The target is a DUF3291 domain-containing protein from Streptomyces, possibly just one domain of it. Its binding site combines an exposed strand near the N-terminus with neighboring helices and loops.

Target sequence: MRQTIVRSPWQPGPRTGTSDGPALVSVTDFTADTFRQSWSVALAGLRLRRTWPVTPGAIGLWLWADPMRRRSGSVSVWTDEERLGEFIGRSDHVQIMRAHRGRGLLRSTAWESERFDMAGAWAHAHRFITEEHS

Starting design, a 77-residue minibinder: SVELPFEVEVRDGDRSIIYRVRARLDDRGAVVSVSHLSPEQQEYLRRALARMRGLEPEVVALPFRILVARVAHEDFN

Backbone model:
């Protein structure tokens, strides 16, 4: 069965120049109940991406979508868990979560690495995105 | 406006093909144009859009306008 995965270009954050050190990678995967909600989430992600150059602790970001399956999400890379937590609590992110609460299923994963490897991070995220959903 | 290279991965069983699609974004982050796609990319995406036929076209079609042969005919603002 054919599957289409769309990936945005890498969007650097303010800490991209320190990317060879320890990093936390976070992957989100939202399956919307309708195509309208799926599009709404994808647009919200594109608007959040515009803030990435000034997002504290961010190393970078990809956005991804599987439009035919109403799925979309992010792969975000952080210097540490505290900075990810601050982003999750940021008012614009909270508003997006509230707007889509009860309108789909969210799953996520995160892992730390001692040295950030961009290609490796995507490969790991890609396995999560493409694996074990029936 | 800025033009960015998106990657579109098409998976079919054990095979995977990656297409590079350039899309122009406005100052709000919305896609306003897409560069030419190869004939293979156009055919695959045309088939994908056909499977979505009968759904809310404006909502469903807009992400594919970013990634497929849908060309925004004009900049918005």
């Amino acid at each position: 069965m054919r599957q289409t995965i769309v990936r945005s270009p890498w969007q650097p954050g303010p800490r991209t120049g320190t990317s060879d050190g320890p990093a936390l990678v976070s992957v989100t995967d939202f399956t919307a109940d309708t195509f309208r909600q799926s599009w709404s989430v994808a647009l919200a992600g594109l608007r959040l991406r515009r803030t990435w150059p000034v997002t504290p602790g961010a190393i970078g970001l990809w956005l991804w979508a599987d439009p035919m399956r109403r799925r979309s999400g992010s792969v975000s890379v952080w210097t540490d868990e505290e900075r990810l937590g601050e982003f999750i609590g940021r008012s614009d992110h909270v508003q997006i979560m509230r707007a889509h609460r009860g309108r789909g299923l969210l799953r996520s994963t995160a892992w730390e690495s001692e040295r950030f490897d961009m290609a490796g991070a995507w490969a790991h995220a890609h396995r999560f995105i493409t694996e074990e959903h029936s | 406006s800025v033009e960015l290279p998106f990657e579109v991965e098409v998976r079919d069983g054990d095979r995977s093909i990656i297409y590079r699609v350039r899309a122009r974004l406005d100052d709000r982050g919305a896609v306003v144009s897409v560069s030419h796609l190869s004939p293979e990319q156009q055919e695959y995406l045309r088939r994908a859009l056909a499977r979505m036929r009968g759904l809310e076209p404006e909502v469903v079609a807009l992400p594919f306008r970013i990634l497929v042969a849908r060309v925004a005919h004009e900049d918005f603002n």

All structures here are modeled and all binding effects are predicted from them, not measured.

The binder's first strand lies alongside the target's, with binder Glu7, Glu9 and Arg11 making backbone hydrogen bonds to target Arg7, Ile5 and Gln3, respectively. The binder's second helix rests against target Trp39. Each mutant is built from the best design so far, the current lead, and compared with it.

The first mutant combines Phe6Leu, Arg11Val and Arg51Gln. Phe6 lies against target Ser8 and Pro9, Arg11 bonds to target Gln3 and touches Thr130, and Arg51 has no stable contact. If the binder takes on these changes, its engagement with the target will likely be severely impaired. No reliable bound arrangement emerges. Shrinking two strand side chains may be responsible, though neither is tested alone.

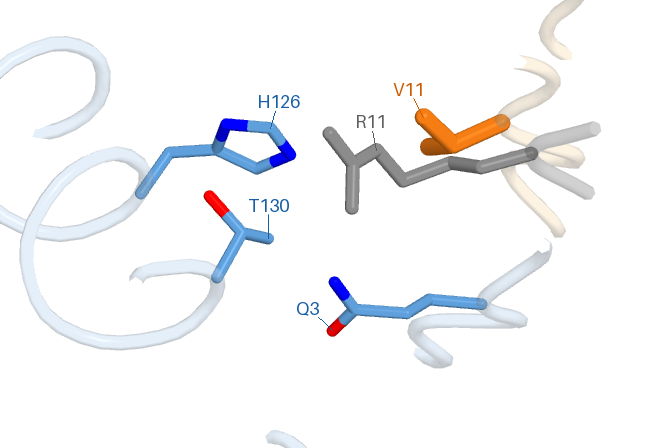
Arg11Val, with the old side chain gray, the new one orange, and target Gln3, His126 and Thr130 blue. Throughout, dashed lines are the polar contacts of just the one model drawn; the description keeps to bonds found in a majority of the models.

Next come Pro5Ser, Glu7Ser, Arg11Gln and Arg28Asp. Pro5 touches target Pro9, Glu7 forms a salt bridge with target Arg7, Arg11 bonds to target Gln3, and Arg28 grazes target Arg47 and Arg50. As modeled, these changes in the binder greatly weaken binding to the target. The binder's placement becomes uncertain. Serine cannot keep the salt bridge, which is one plausible cost among several.

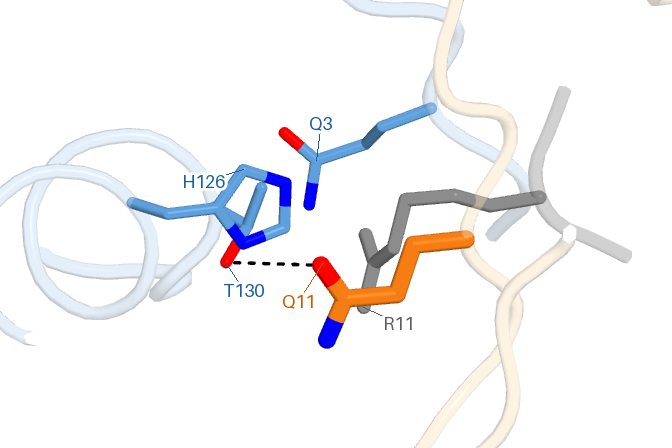
Arg11Gln beside target Gln3, His126 and Thr130.

Val8Met and Asp12Arg replace residues touching target Val6 and Arg2, respectively, while Ala48Tyr alters one with no lasting contact. The predicted affinity of this mutant falls far behind that of the current lead. Its contacts cannot be assigned, but a new arginine could repel target Arg2, and methionine may crowd the paired strands.

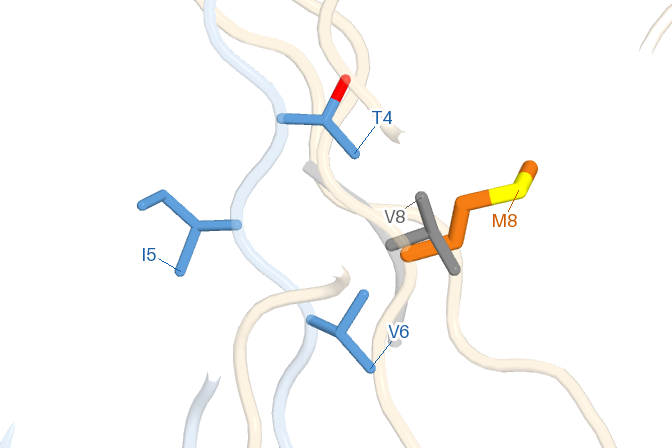
Val8Met overlaid on the earlier pose, with target Thr4, Ile5 and Val6.

Another mutant carries Leu4Phe, Glu7Trp, Asp27Asn and Tyr44Gln. Leu4 meets target Pro9, Glu7 pairs with target Arg7, and the Asp27 backbone bonds to target Arg50; Tyr44 has no regular partner. For this variant, the computed strength of binding shrinks sharply. No dependable pose remains, perhaps partly because tryptophan puts bulk where a negative charge complemented the target.

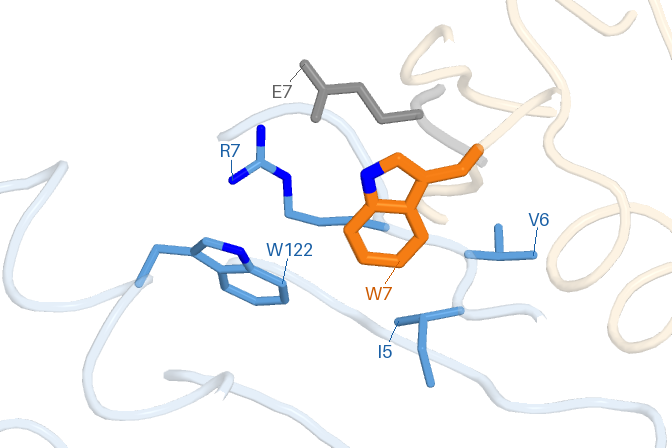
Glu7Trp overlaid on the earlier pose, with target Ile5, Val6, Arg7 and Trp122.

Arg11Met alters the partner of target Gln3 and Thr130, accompanied by Met52Phe and Val60Ile at positions without stable contacts. With these changes, engagement with the target will likely be badly impaired. The model cannot place the binder with confidence. Methionine keeps much of arginine's reach but lacks its hydrogen-bond donors, which may matter here.

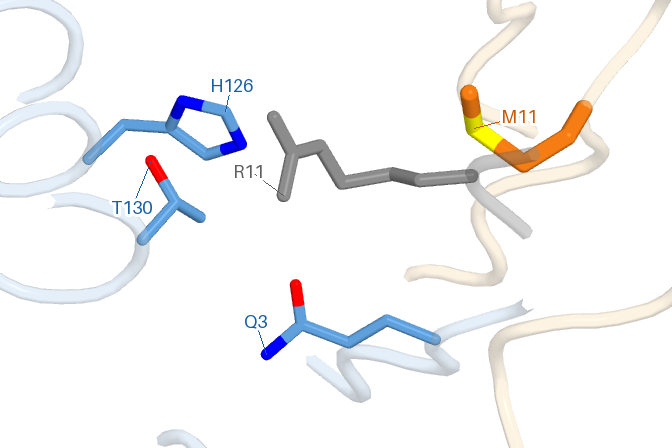
Arg11Met overlaid on the earlier pose, with target Gln3, His126 and Thr130.

Arg11Ser changes that position again, with Arg28Gly, Ala48Gly and Val59Thr. Arg28 brushes target Arg47 and Arg50, Ala48 has no partner, and Val59 leans on target Arg36 and Trp39. In the prediction, this set weakens binding, though less drastically than the preceding ones. The pose is again uncertain. Serine is probably too short to replace arginine, but the contacts do not explain the milder loss.

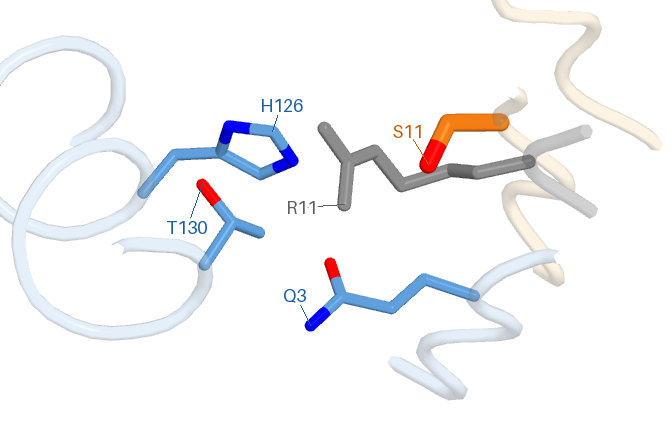
Arg11Ser beside target Gln3, His126 and Thr130.

Phe6Leu and Val60Ile return alongside Glu9Arg and Leu67Ser. Phe6 touches target Ser8 and Pro9, and Glu9 hydrogen-bonds to target His126; Val60 and Leu67 lack steady contacts. The expected affinity trails far behind that of the current lead. No clear complex results. Reversing the charge at position 9 could disrupt the histidine bond, while serine could destabilize the binder's second helix.

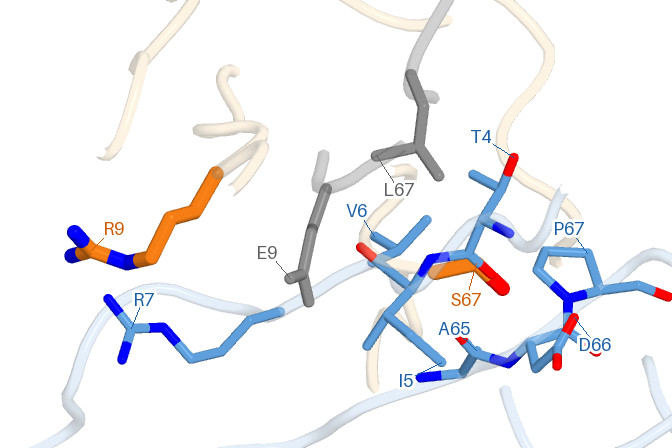
Glu9Arg and Leu67Ser overlaid on the earlier pose, with target Thr4 to Arg7 and Ala65 to Pro67.

Glu7Tyr, Asp27Phe and Arg28Lys alter the salt-bridge partner of target Arg7 and two loop residues next to target Arg50. For this variant, predicted binding strength drops steeply. The binder has no well-defined position. Losing the charge at position 7 is again a suspect, although a phenylalanine in the loop could also interfere.

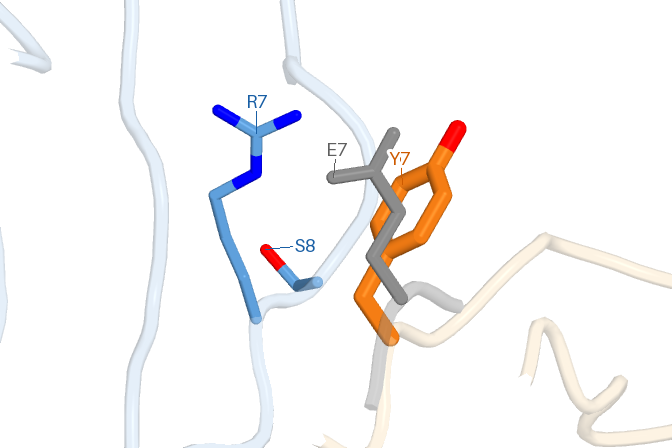
Glu7Tyr overlaid on the earlier pose, with target Arg7 and Ser8.

Gly29Glu, Glu56Asn and Leu67Ile come together. Gly29 grazes target Leu46 and Arg50, Glu56 forms a salt bridge with target Arg36, and Leu67 has no stable contact. If the binder takes on these changes, its engagement will likely be enhanced, and all three carry forward into the current lead. The binder shifts: Asn56 rests on target Phe35 and Glu29 brushes target Trp39. Binder Leu25 now meets target Trp39 and Leu46, and binder Leu4 reaches target Arg49. This extra nonpolar packing may outweigh the lost salt bridge, but no single change can be credited.

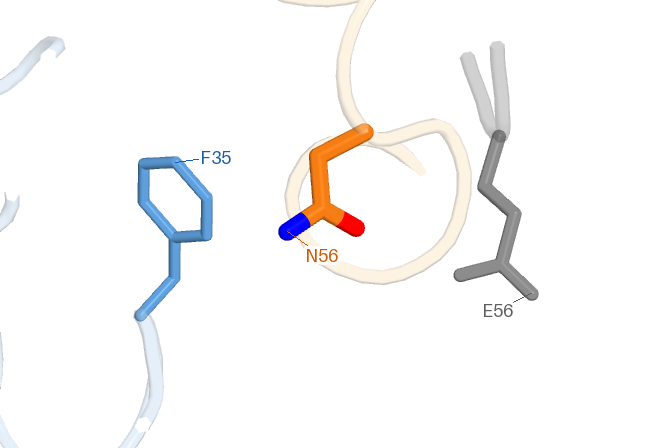
Glu56Asn near target Phe35, with the old binder overlaid on the new pose.

Pro5Ile, Val8Phe and Asp12Tyr follow. Pro5 and Val8 touch target Pro9 and Val6, and Asp12 now makes a salt bridge with target Arg2. By computation, these changes greatly weaken binding. No trustworthy pose is found. The aromatic rings may be too large for the strand interface, and tyrosine gives up the charge pair.

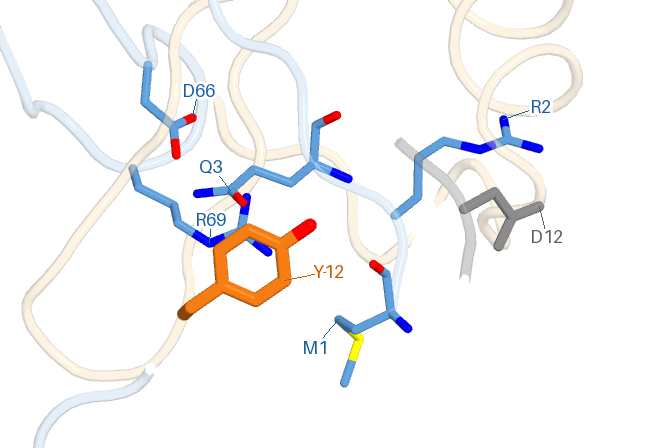
Asp12Tyr overlaid on the earlier pose, with target Met1, Arg2, Gln3, Asp66 and Arg69.

The next mutant has Phe6Arg, Arg11Lys, Ala30Leu and Met52Ser. Phe6 touches target Val6 and Ser8; Arg11 meets target Gln3, His126 and Thr130; Ala30 and Met52 rest on target Trp39 and Met68. Its predicted affinity lags far behind the current lead's, and its placement is unresolved. A positive charge alone may not suffice at position 11, but three altered packing contacts offer other explanations.

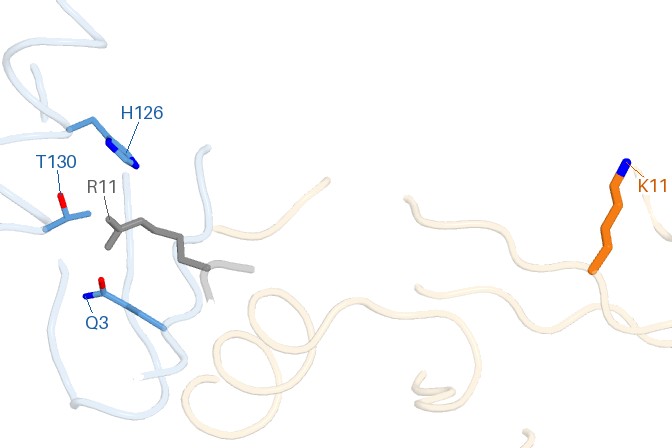
Arg11Lys overlaid on the earlier pose, with target Gln3, His126 and Thr130.

His36Asn, Asn56Glu, Arg65Met and His73Asn are tried together. Of the old residues, only Asn56 has a steady contact, with target Phe35. For this variant, the predicted strength of binding grows greatly, and it becomes the current lead with all four changes.

The pose shifts again. Met65 lies against target Val6, while Asn73 hydrogen-bonds to target Arg2 and Thr4; Asn36 and the restored Glu56 have no stable partners. Binder Glu58 gains a salt bridge to target Arg50, Leu62 settles on target Trp39, and Asp12 packs against target Arg2. Binder Leu4 leaves target Pro9 and Arg49, and Phe6 leaves target Ser8. The second helix thus appears to help grip the target's strand, with flexible, nonpolar methionine suiting the valine and a small amide suiting the polar groups. The individual contributions are not separated.

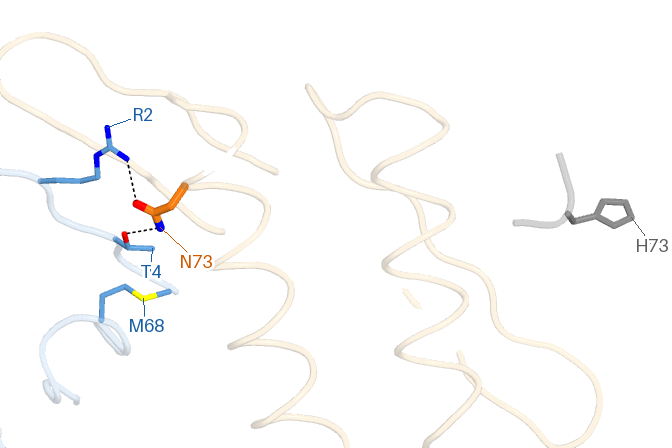
His73Asn near target Arg2, Thr4 and Met68, with the old binder overlaid on the new pose.

Glu29Gly, Val31Thr and Ala48Gly replace residues with no steady target contact. If the binder takes on these changes, its engagement will likely be preserved, and the current lead stays as it is. The new residues find no partners either, which probably explains the tolerance and suggests that Glu29 is dispensable in this pose.

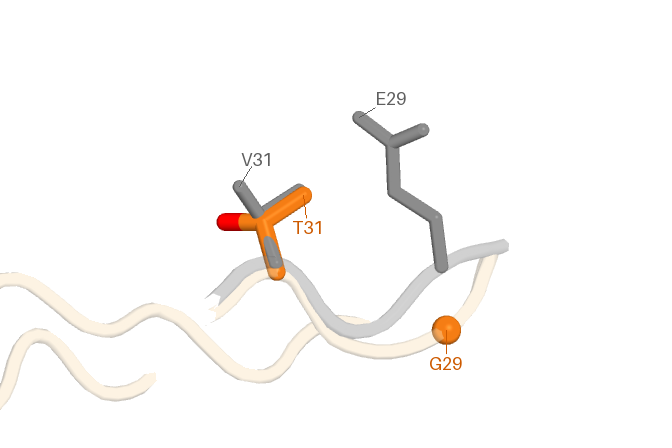
Glu29Gly and Val31Thr, with no target residue close enough to draw.

Glu9Lys, Leu62Val, Met65Glu and Phe76Arg come next. Glu9 bonds to target His126, and Leu62 sits among target Trp39, Ala42, Leu43 and Leu46. Met65 and Phe76 touch target Val6 and Arg2. As predicted, this combination weakens binding severely. No credible pose survives. Placing a charge against the valine, or an arginine beside another arginine, could each contribute.

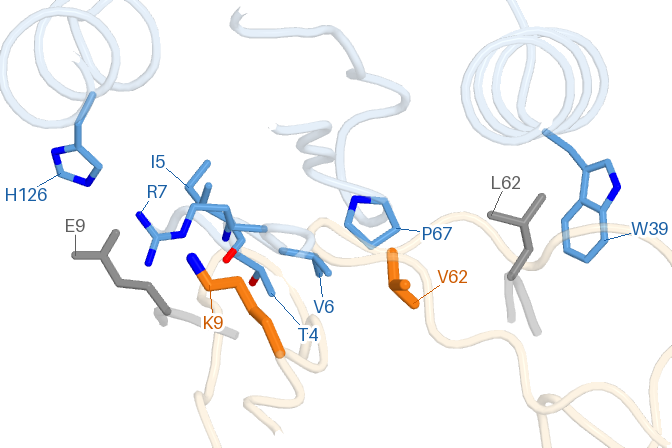
Leu62Val and Glu9Lys overlaid on the earlier pose, with target residues including Ile5, Trp39 and His126.

Leu62Val recurs with Glu9Tyr and Asp12His. Leu62 covers the patch around target Trp39, Glu9 bonds to target His126, and Asp12 bonds to the backbone of target Met1 while touching Arg2. The modeled affinity falls far short of the current lead's, with no reliable contacts to inspect. Valine may be too short to span the patch, and both strand changes remove acidic hydrogen-bond acceptors.

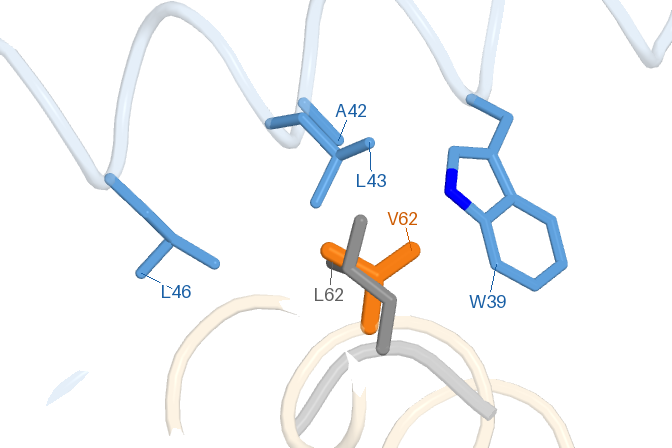
Leu62Val beside target Trp39, Ala42, Leu43 and Leu46.

Pro5Ala and Met65Arg alter the partners of target Pro9 and Val6, while Ile17Lys changes a second-strand residue without a target contact. For this variant, expected binding strength shrinks drastically. The complex is poorly defined. Arginine probably suits the valine less well than methionine does, and lysine may disturb the binder's own fold.

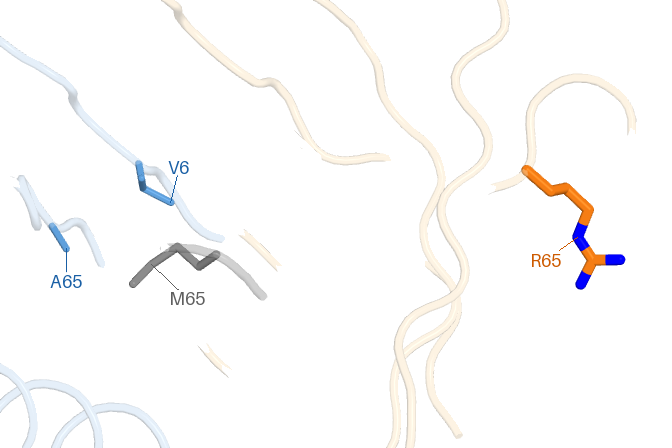
Met65Arg overlaid on the earlier pose, with target Val6 and Ala65.

Glu7Asp, Leu62Glu, Asn73Ser and Phe76Ile form another mutant. Glu7 pairs with target Arg7, Leu62 fills the nonpolar patch, Asn73 bonds to target Arg2 and Thr4, and Phe76 lies against that same arginine. With these changes, engagement will likely be heavily impaired. The binder cannot be placed reliably. Burying glutamate in the patch is a plausible penalty, and the three shorter side chains may miss their partners.

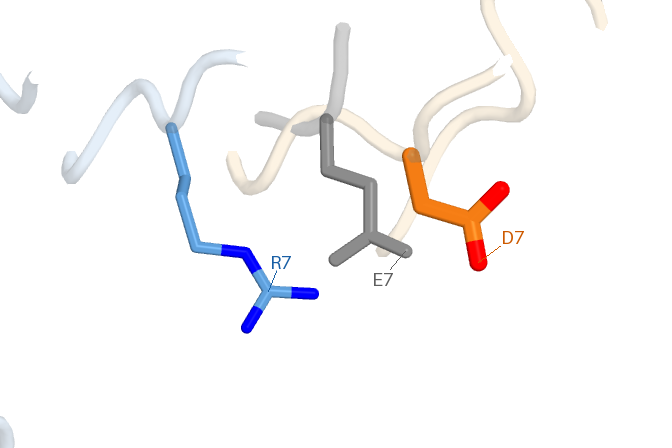
Glu7Asp overlaid on the earlier pose, with target Arg7.

Glu29Gly, Met65Arg, Ile67Leu and Asn73His restore four starting residues. Met65 touches target Val6 and Asn73 bonds to target Arg2 and Thr4; the other two lack stable contacts. In the model, these changes greatly weaken binding. The binder shifts, and neither Arg65 nor His73 holds the target. Glu58 loses its bridge to target Arg50, and Leu62 leaves target Ala42 and Leu43. Binder Leu4, Phe6 and Glu7 gain packing on target Pro9, Ser8 and Arg7, and Gly29 grazes target Leu43 and Leu46, apparently without compensating. Since Glu29Gly is tolerated in an earlier mutant, the result points toward Met65 and Asn73, though Ile67 may also matter.

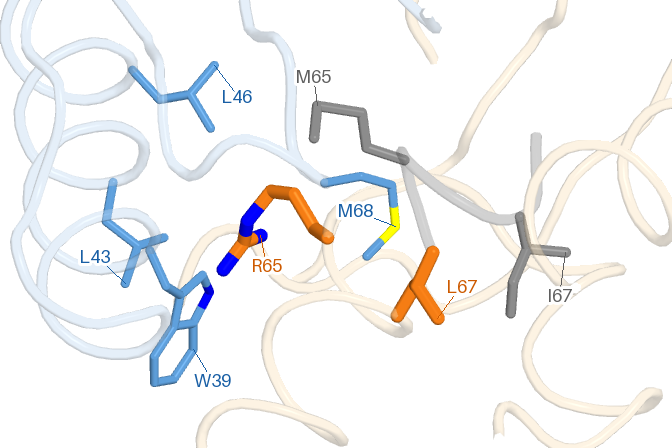
Met65Arg and Ile67Leu with target Trp39, Leu43, Leu46 and Met68, the old binder overlaid on the new pose.

Glu7Trp, Glu9Val, Leu62Trp and Ile66Val change both strand and helix. The glutamates' side chains engage target Arg7 and His126, while Leu62 and Ile66 share target Trp39. The predicted affinity trails the current lead's by a wide margin. No convincing pose emerges. Tryptophan may overfill the space that leucine occupies, and both polar side-chain contacts are probably forfeited.

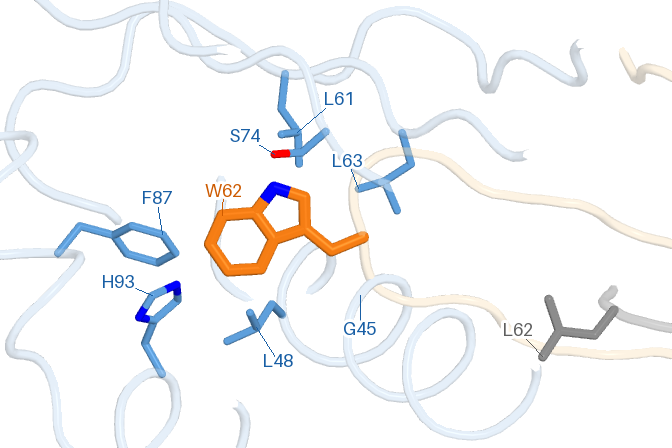
Leu62Trp overlaid on the earlier pose, with target residues including Gly45, Leu48, Leu61 and Phe87.

The best design overall is the mutant that introduces His36Asn, Asn56Glu, Arg65Met and His73Asn, and it is predicted to bind far better than the start. Its net changes are Gly29Glu, His36Asn, Arg65Met, Leu67Ile and His73Asn, and its interface is modeled with confidence.

Final sequence: SVELPFEVEVRDGDRSIIYRVRARLDDREAVVSVSNLSPEQQEYLRRALARMRGLEPEVVALPFMIIVARVANEDFN

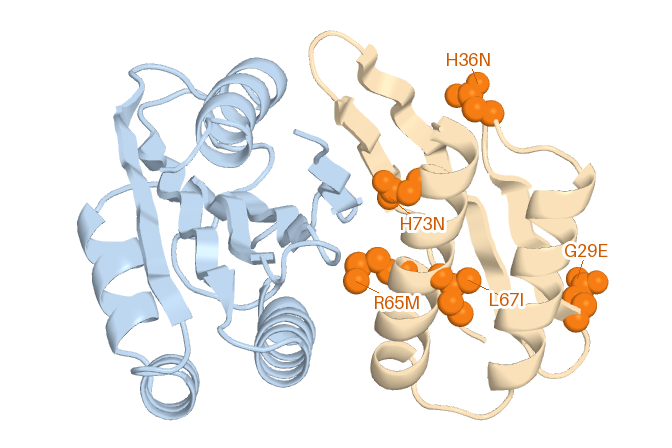
The final complex, with the target pale blue, the binder pale orange, and side chains that differ from the start as orange spheres.

The predictions favor a binder that pairs a strand with target Gln3, Ile5 and Arg7 and supports it with a helix. On the strand, they favor glutamate at 7 for target Arg7, glutamate at 9 for target His126, arginine at 11 for target Gln3 and Thr130, and aspartate at 12 for target Met1 and Arg2. Binder Pro5 supplies nonpolar contact with target Pro9, as Phe6 and Val8 do with target Val6.

On the helix, they favor medium-sized nonpolar side chains: Leu62 against target Trp39, Ala42, Leu43 and Leu46, Pro63 and Ile66 against target Trp39, and Met65 against target Val6. Polar contacts flank these, from acidic Glu58 to target Arg50 and from Asn73 to target Arg2 and Thr4, with Phe76 also covering target Arg2.

The models argue against removing or reversing the strand's charges, adding bulk at 8, replacing Arg11, resizing Leu62, or putting a charge at 62 or 65. Binder positions 29, 31 and 48 appear more forgiving. Because every mutant carries several changes, each single-position preference remains an inference.